Biochemist: The target is a zinc finger CGNR domain-containing protein from Streptomyces: MSKTAVISEAEELMAFLNTWLIPNDTRQPTETLPDLATDRDRWDKTFARVPAPVTPAEREELLGLRDELRADVEERGWGRLDTWLQRSPLRARVQEGHLVHRGADTPTGEVLKLAVELVAQGRWTRVRACPDCRWVFYDQSRNNSRVWCSMYAGETGRACGSIAKVKEMRSRSAG

The starting nanobody, numbered sequentially along its chain, is: QVQLQESGGGLVQPGGSLRLSCAASGTITVINVLGWYRQAPGKERELVASIFPFDVTSYAESVEGRFTISRDNVKNTLYLQMNSLKPEDTAMYYCRDMEDGSWGQGTQVTVSS

Folding the sequences together gives this model.
Amino acid sequence: MSKTAVISEAEELMAFLNTWLIPNDTRQPTETLPDLATDRDRWDKTFARVPAPVTPAEREELLGLRDELRADVEERGWGRLDTWLQRSPLRARVQEGHLVHRGADTPTGEVLKLAVELVAQGRWTRVRACPDCRWVFYDQSRNNSRVWCSMYAGETGRACGSIAKVKEMRSRSAG
Amino acid sequence: QVQLQESGGGLVQPGGSLRLSCAASGTITVINVLGWYRQAPGKERELVASIFPFDVTSYAESVEGRFTISRDNVKNTLYLQMNSLKPEDTAMYYCRDMEDGSWGQGTQVTVSS
Repeated sequence: MSKTAVISEAEELMAFLNTWLIPNDTRQPTETLPDLATDRDRWDKTFARVPAPVTPAEREELLGLRDELRADVEERGWGRLDTWLQRSPLRARVQEGHLVHRGADTPTGEVLKLAVELVAQGRWTRVRACPDCRWVFYDQSRNNSRVWCSMYAGETGRACGSIAKVKEMRSRSAG
Repeated sequence: QVQLQESGGGLVQPGGSLRLSCAASGTITVINVLGWYRQAPGKERELVASIFPFDVTSYAESVEGRFTISRDNVKNTLYLQMNSLKPEDTAMYYCRDMEDGSWGQGTQVTVSS
């Protein structure tokens, strides 16, 4: 059996947040989490740390969590994350001289742990949502300055950023 | 840098089929956004098919129902299955990692009688 690389914590969180997406070529919002949540094989191929939800209540909770964490990422804030942590707190533990976090043994608990680990590393603000297509990506730029995703870059009328510039120009001309 | 290499192009008669492959130097997972593009002589490059996380796919109207994009994460390979080929499908076909913008070198598909 060949080994596959283990997805990073940041990549796993982004995969969770991108279970809702808007392909720029169709511009149709697409919801994938409910179907993915009932397909254990595909879940396990996607998520290394977050266990598959078992109950309808767990699935509904994950949908709400995804939506609220997306809102925080889009606003570049953390208020909704903090509210979730107040309801489902993580415990700090020390194991072999290292600080580790432990949450509830639930899919929600593991997602919250992913988010908190990024915050603890100062990396939360590098997880961004494209203002045009709302794709969640990791900003690898030196100065944390990338605003739009690079999907469709170089495609006239389709690249993110160029669509927003055209809309802004038209709005100013109309006013 | 991600390196992409297409293969599987060739000469085929109208109505025939081809399967294009794109081998990547980096890991392809279910979370990557990948696409196939084509460029016919004298025309601009156009997006033919894209695959998004969790196998959400999108196709150009001119190929919908005839072409299928897929990926194999174990083989680290993106595919384009092209059925019912028409002369207007003649083009250089490129794969692309749509997140980092990397392009392959292309593979020629020629559909002629």

Structural biologist: All structures and outcomes here are computed predictions, untested by experiment.

Biochemist: What does the binder mutation F54L do?

Structural biologist: F54, in CDR2, sits against the target's A15, T19, T32, L36 and T46, and its backbone hydrogen-bonds to R42. Leucine comes out behind in the prediction. No reliable binding pose emerges, so the site may need phenylalanine's particular shape.

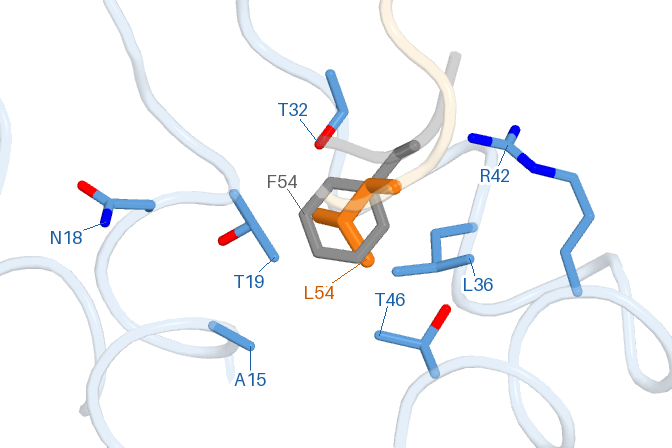
F54L near target A15, T19, L36 and T46, with the old side chain gray, the new one orange and target residues blue. Only one of the repeated predictions is pictured each time, with dashes for its possible hydrogen bonds; only those that persist from model to model count as bonds in the text.

Biochemist: And F52W, in the same loop?

Structural biologist: F52 touches target L21 and P23. The variant is a better predicted binder and becomes the running best. Tryptophan keeps both contacts and adds target N24 and M151, so its larger ring probably helps by bridging two target loops.

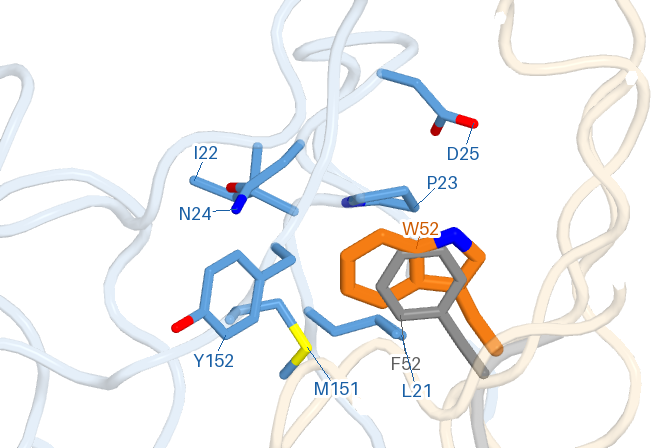
F52W with target L21, P23, N24 and M151.

Biochemist: What about E99F, in CDR3?

Structural biologist: E99 contacts target M151, and its backbone bonds to S150. This variant comes out behind in the prediction. Phenylalanine keeps those contacts and adds target W135, while binder P53 loses target L21. That doesn't clearly explain the drop.

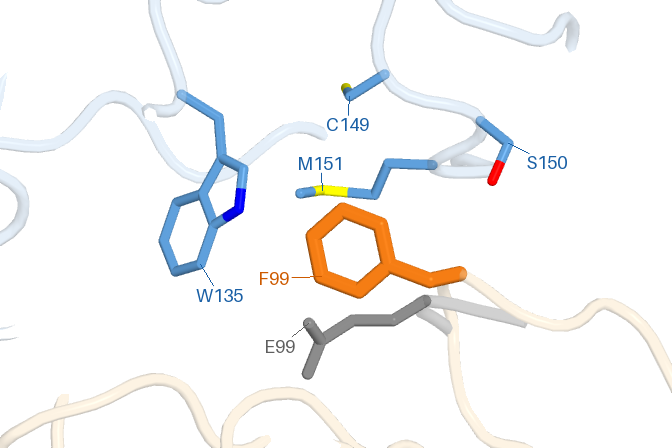
E99F with target W135, S150 and M151.

Biochemist: Next door, how does M98K fare?

Structural biologist: M98 lies against target Y152 and A153, pairing backbones with Y152. Lysine comes out ahead in the prediction and joins W52 in the running best. It keeps the pairing, touches target M151 and adds a hydrogen bond to Y152's backbone, which may account for the gain.

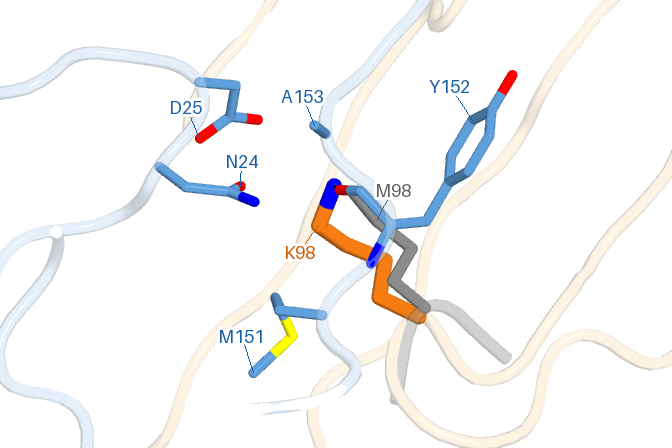
M98K with target M151, Y152 and A153.

Biochemist: What happens with T29S/W52F/K98M?

Structural biologist: T29, in CDR1, has no lasting contact, while W52 bridges the target loops and K98 bonds to target Y152. The result is a far poorer predicted binder. F52 reaches only target L21 and P23, and M98 makes no hydrogen bond to Y152. Undoing both earlier gains is the likely cause, though no mutation is isolated.

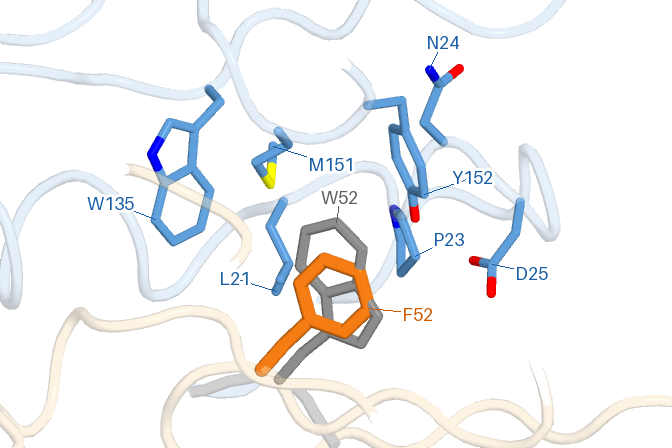
W52F with target L21, P23, W135 and M151.

Biochemist: And N32S, in CDR1?

Structural biologist: N32 has no persistent target partner. The variant comes out about level in the prediction and isn't kept. Serine has no partner either, and contacts elsewhere are both gained and lost.

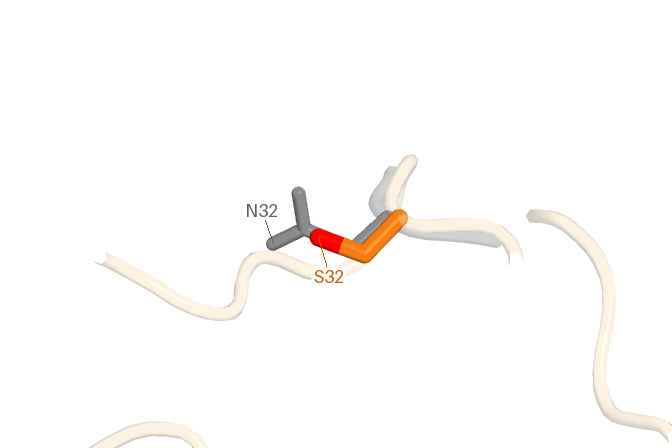
N32S, with no target residue near enough to draw.

Biochemist: What about W52F alone?

Structural biologist: In the running best, W52 touches target L21, P23, N24, W135 and M151. Phenylalanine comes out far behind in the prediction. It gains target Y152 but gives up N24, W135 and M151, and binder K98 loses its backbone pairing. This supports a role for tryptophan's reach.

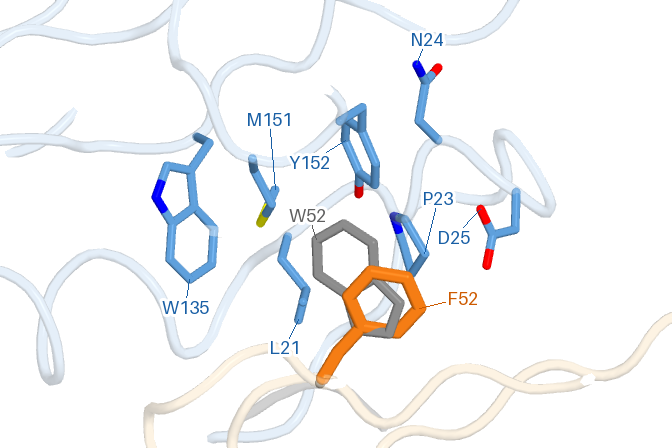
W52F with target P23, N24, W135, M151 and Y152.

Biochemist: How does T27N/V33A/E99W do?

Structural biologist: In CDR1, T27 has no regular contact and V33 touches target W135 and M151. E99 touches both too, hydrogen-bonding to W135 and S150. This is a poorer predicted binder. A33 only grazes M151, while W99 adds target C149 but loses the hydrogen bonds. Either loss could matter.

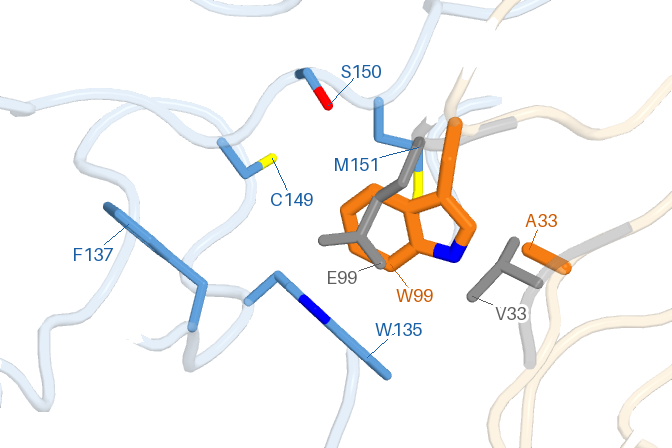
E99W and V33A with target W135, C149 and M151.

Biochemist: And I31Y/V56T/S58L?

Structural biologist: I31, in CDR1, meets target I7 and A15. In CDR2, V56 meets target T30 and S58 hydrogen-bonds to target D25. The variant comes out far behind in the prediction. Y31 trades I7 for target W135 and a bond to N18, T56 only brushes T30, and L58 touches D25 without bonding. The blame can't be divided among them.

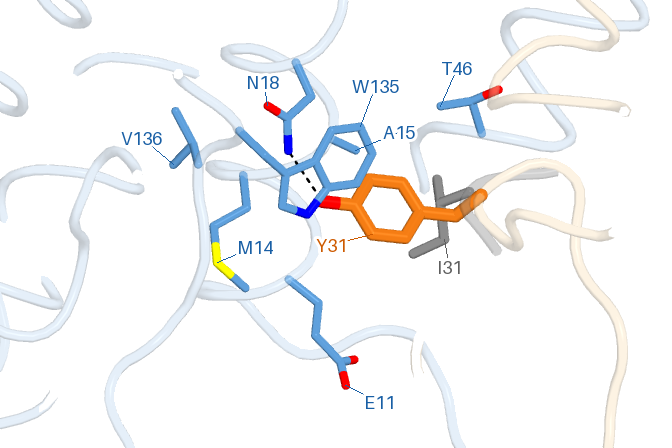
I31Y with target A15, N18 and W135.

Biochemist: What does V33I/V56I/S58P give?

Structural biologist: V33 rests on target W135 and M151, V56 rests on T30, and S58 bonds to D25. It is about as good a predicted binder, so the running best stands. Both isoleucines preserve the contacts, I56 adds target L21, and P58 lies against D25 and T26. Extra packing may offset the lost bond.

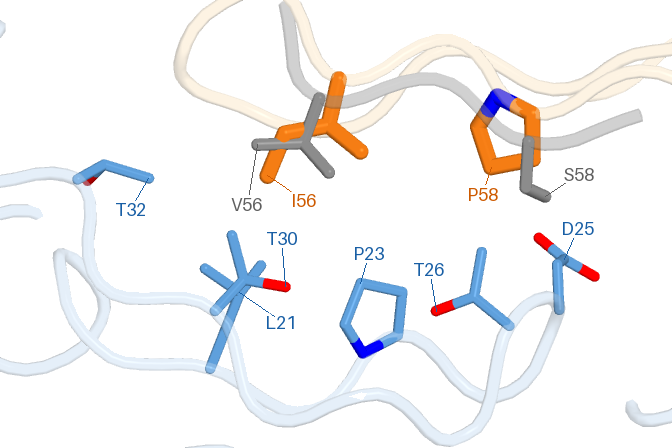
V56I and S58P with target L21, D25, T26 and T30.

Biochemist: How about W52V?

Structural biologist: W52 spans the target from L21 and P23 to W135 and M151. Valine makes a far poorer predicted binder, with no dependable placement on the target. It is probably too short to span that surface.

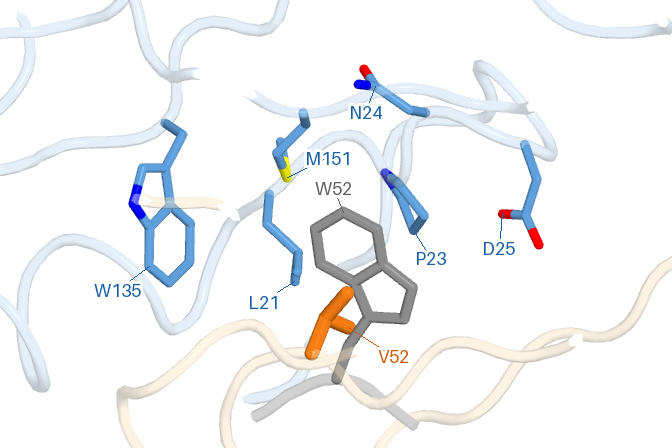
W52V with target L21, P23, W135 and M151.

Biochemist: And V33M?

Structural biologist: V33 nestles against target W135 and M151. Methionine comes out behind in the prediction. It touches the same pair, but binder W52 loses W135, suggesting that the longer chain crowds its neighbor.

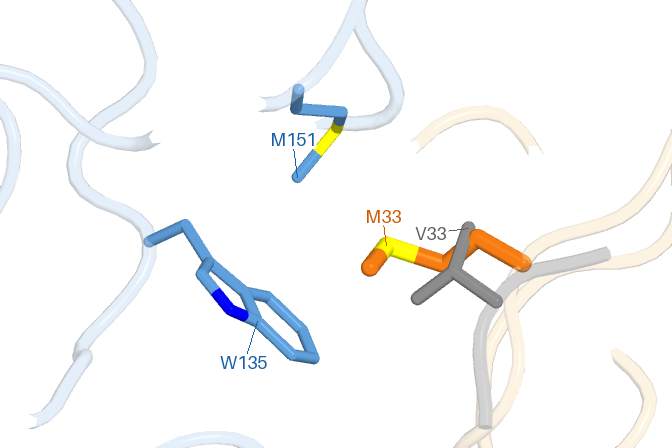
V33M with target W135 and M151.

Biochemist: What does K98P do?

Structural biologist: K98 touches target M151 and bonds to Y152's backbone. Proline comes out far behind in the prediction. Its backbone bonds to target S150 instead, and binder E99 loses target W135. Proline has neither a backbone NH nor a side-chain amine, which plausibly explains the missing Y152 bonds.

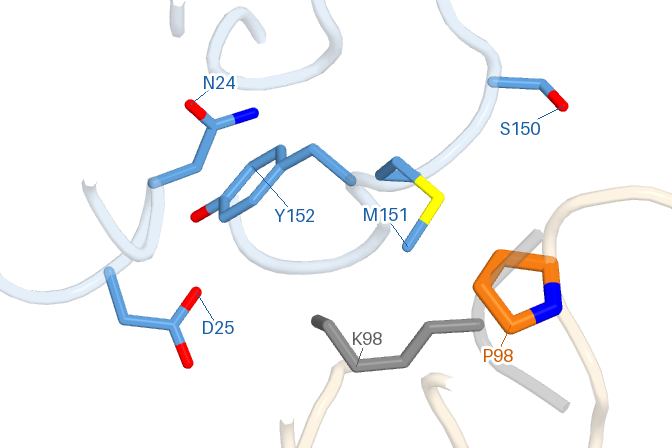
K98P with target S150, M151 and Y152.

Biochemist: What about V33P/S58D/R96V?

Structural biologist: V33 touches target W135 and M151, S58 bonds to D25, and CDR3's R96 leans on target Y152. The variant is a poorer predicted binder. P33 keeps its partners, but V96 loses contact and D58 puts a negative charge beside D25. Repulsion and lost packing may both contribute.

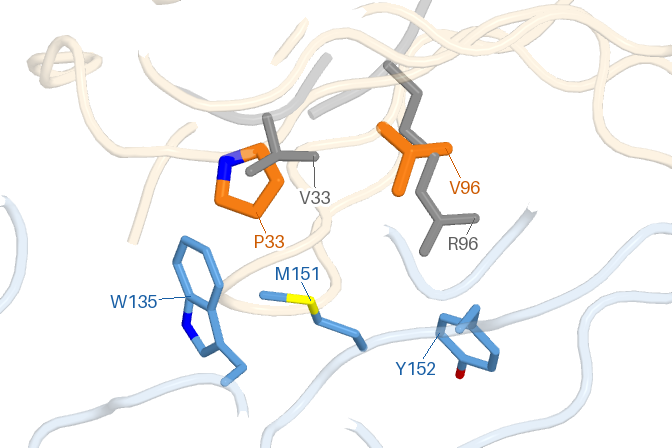
V33P and R96V with target W135, M151 and Y152.

Biochemist: How does V33I/F54Y/K98N fare?

Structural biologist: V33 meets target W135 and M151, F54 fills the site around A15 and L36, and K98 bonds to Y152. It comes out far behind in the prediction, without a trustworthy pose. V33I appeared in a level variant, so tyrosine's hydroxyl or asparagine's shorter reach seems the likelier cause.

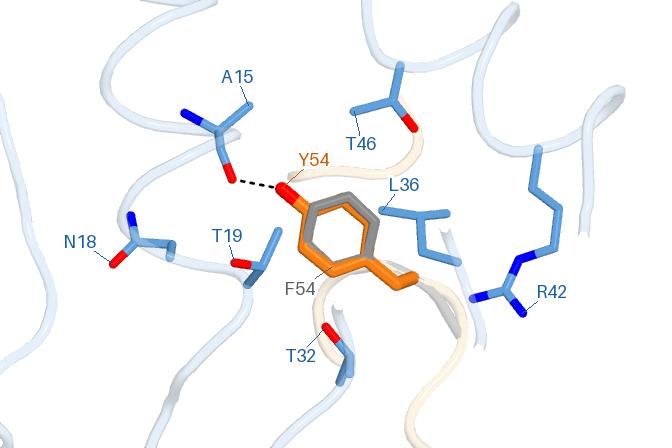
F54Y with target A15, T19, L36 and T46.

Biochemist: And W52D?

Structural biologist: W52 covers a largely nonpolar target patch, including L21, P23, W135 and M151. Aspartate gives a far poorer predicted binder whose placement is uncertain. A small, charged side chain probably can't replace that broad packing.

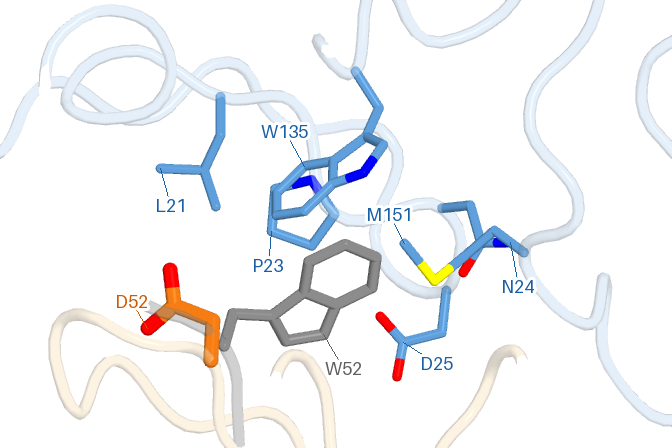
W52D, laid onto the earlier design's pose, with target L21, P23, D25 and M151.

Biochemist: What happens with P53W/D55Y/K98Q?

Structural biologist: In CDR2, P53 contacts target W135 and D55 skims target R42, while CDR3's K98 bonds to Y152. The variant comes out far behind in the prediction. With no reliable pose, contacts can't explain why, though added bulk on both sides of binder F54 might disturb its loop.

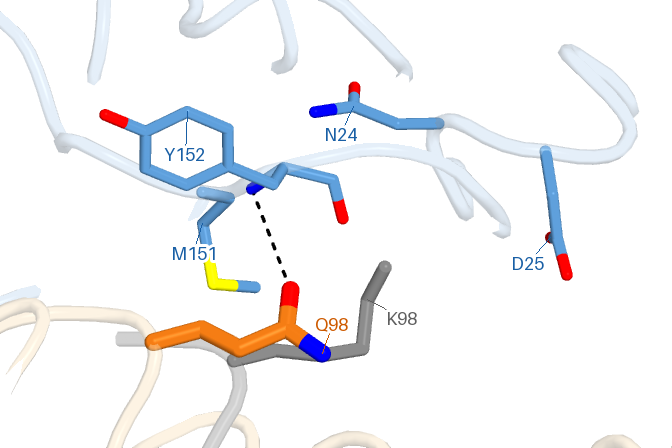
K98Q with target N24, D25, M151 and Y152.

Biochemist: And T29S/T57I/S58H?

Structural biologist: Neither T29 nor CDR2's T57 contacts the target consistently, and S58 bonds to target D25. This is a better predicted binder and becomes the running best. S29 and I57 still lack partners, H58 rests against target D25 and T26, and binder K98 gains a salt bridge to D25. A closer fit to that loop may be the reason, but no single mutation can be credited.

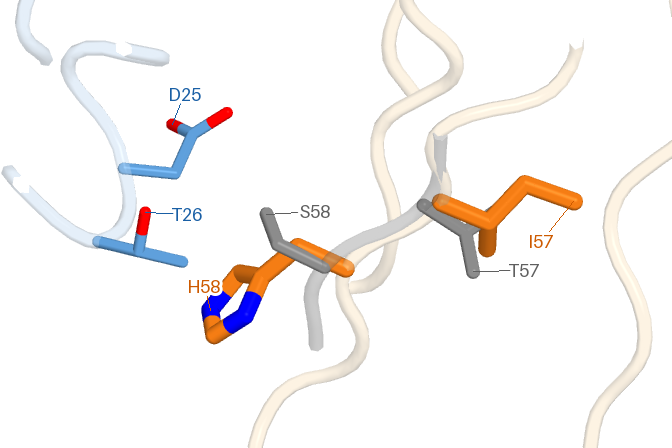
S58H and T57I with target D25 and T26.

Biochemist: Which design is best overall?

Structural biologist: The one carrying T29S/F52W/T57I/S58H/M98K. It comes out far ahead of the start in the prediction, with a confidently modelled interface: QVQLQESGGGLVQPGGSLRLSCAASGTISVINVLGWYRQAPGKERELVASIWPFDVIHYAESVEGRFTISRDNVKNTLYLQMNSLKPEDTAMYYCRDKEDGSWGQGTQVTVSS

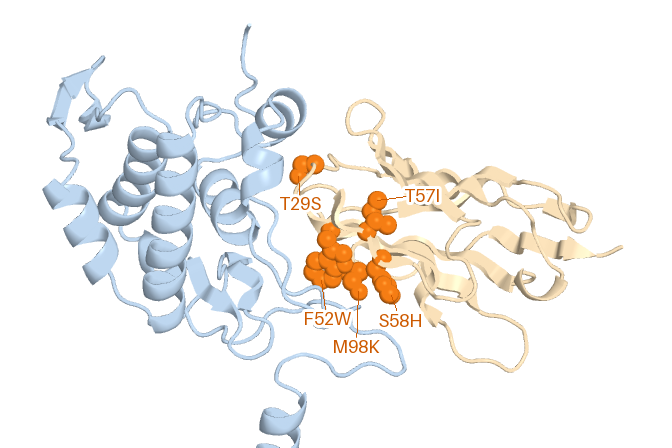
The final complex, with the target pale blue, the binder pale orange and side chains that differ from the start as orange spheres.

Biochemist: So what does this target want from a binder?

Structural biologist: The predictions favor two aromatic anchors in CDR2: tryptophan at 52, bridging target L21 and P23 to W135 and M151, and phenylalanine at 54, among target A15, T19 and L36. In CDR3 they favor lysine at 98, bonding to the backbone of target Y152 and pairing with D25, and glutamate over an aromatic ring at 99. Compact valine suits binder position 33, and histidine fits at 58, at least alongside its companion mutations.

They argue against smaller residues at 52, leucine at 54, methionine at 33 and proline at 98. Less certainly, they also disfavor tyrosine at 54 and a negative charge at 58, beside the target's D25.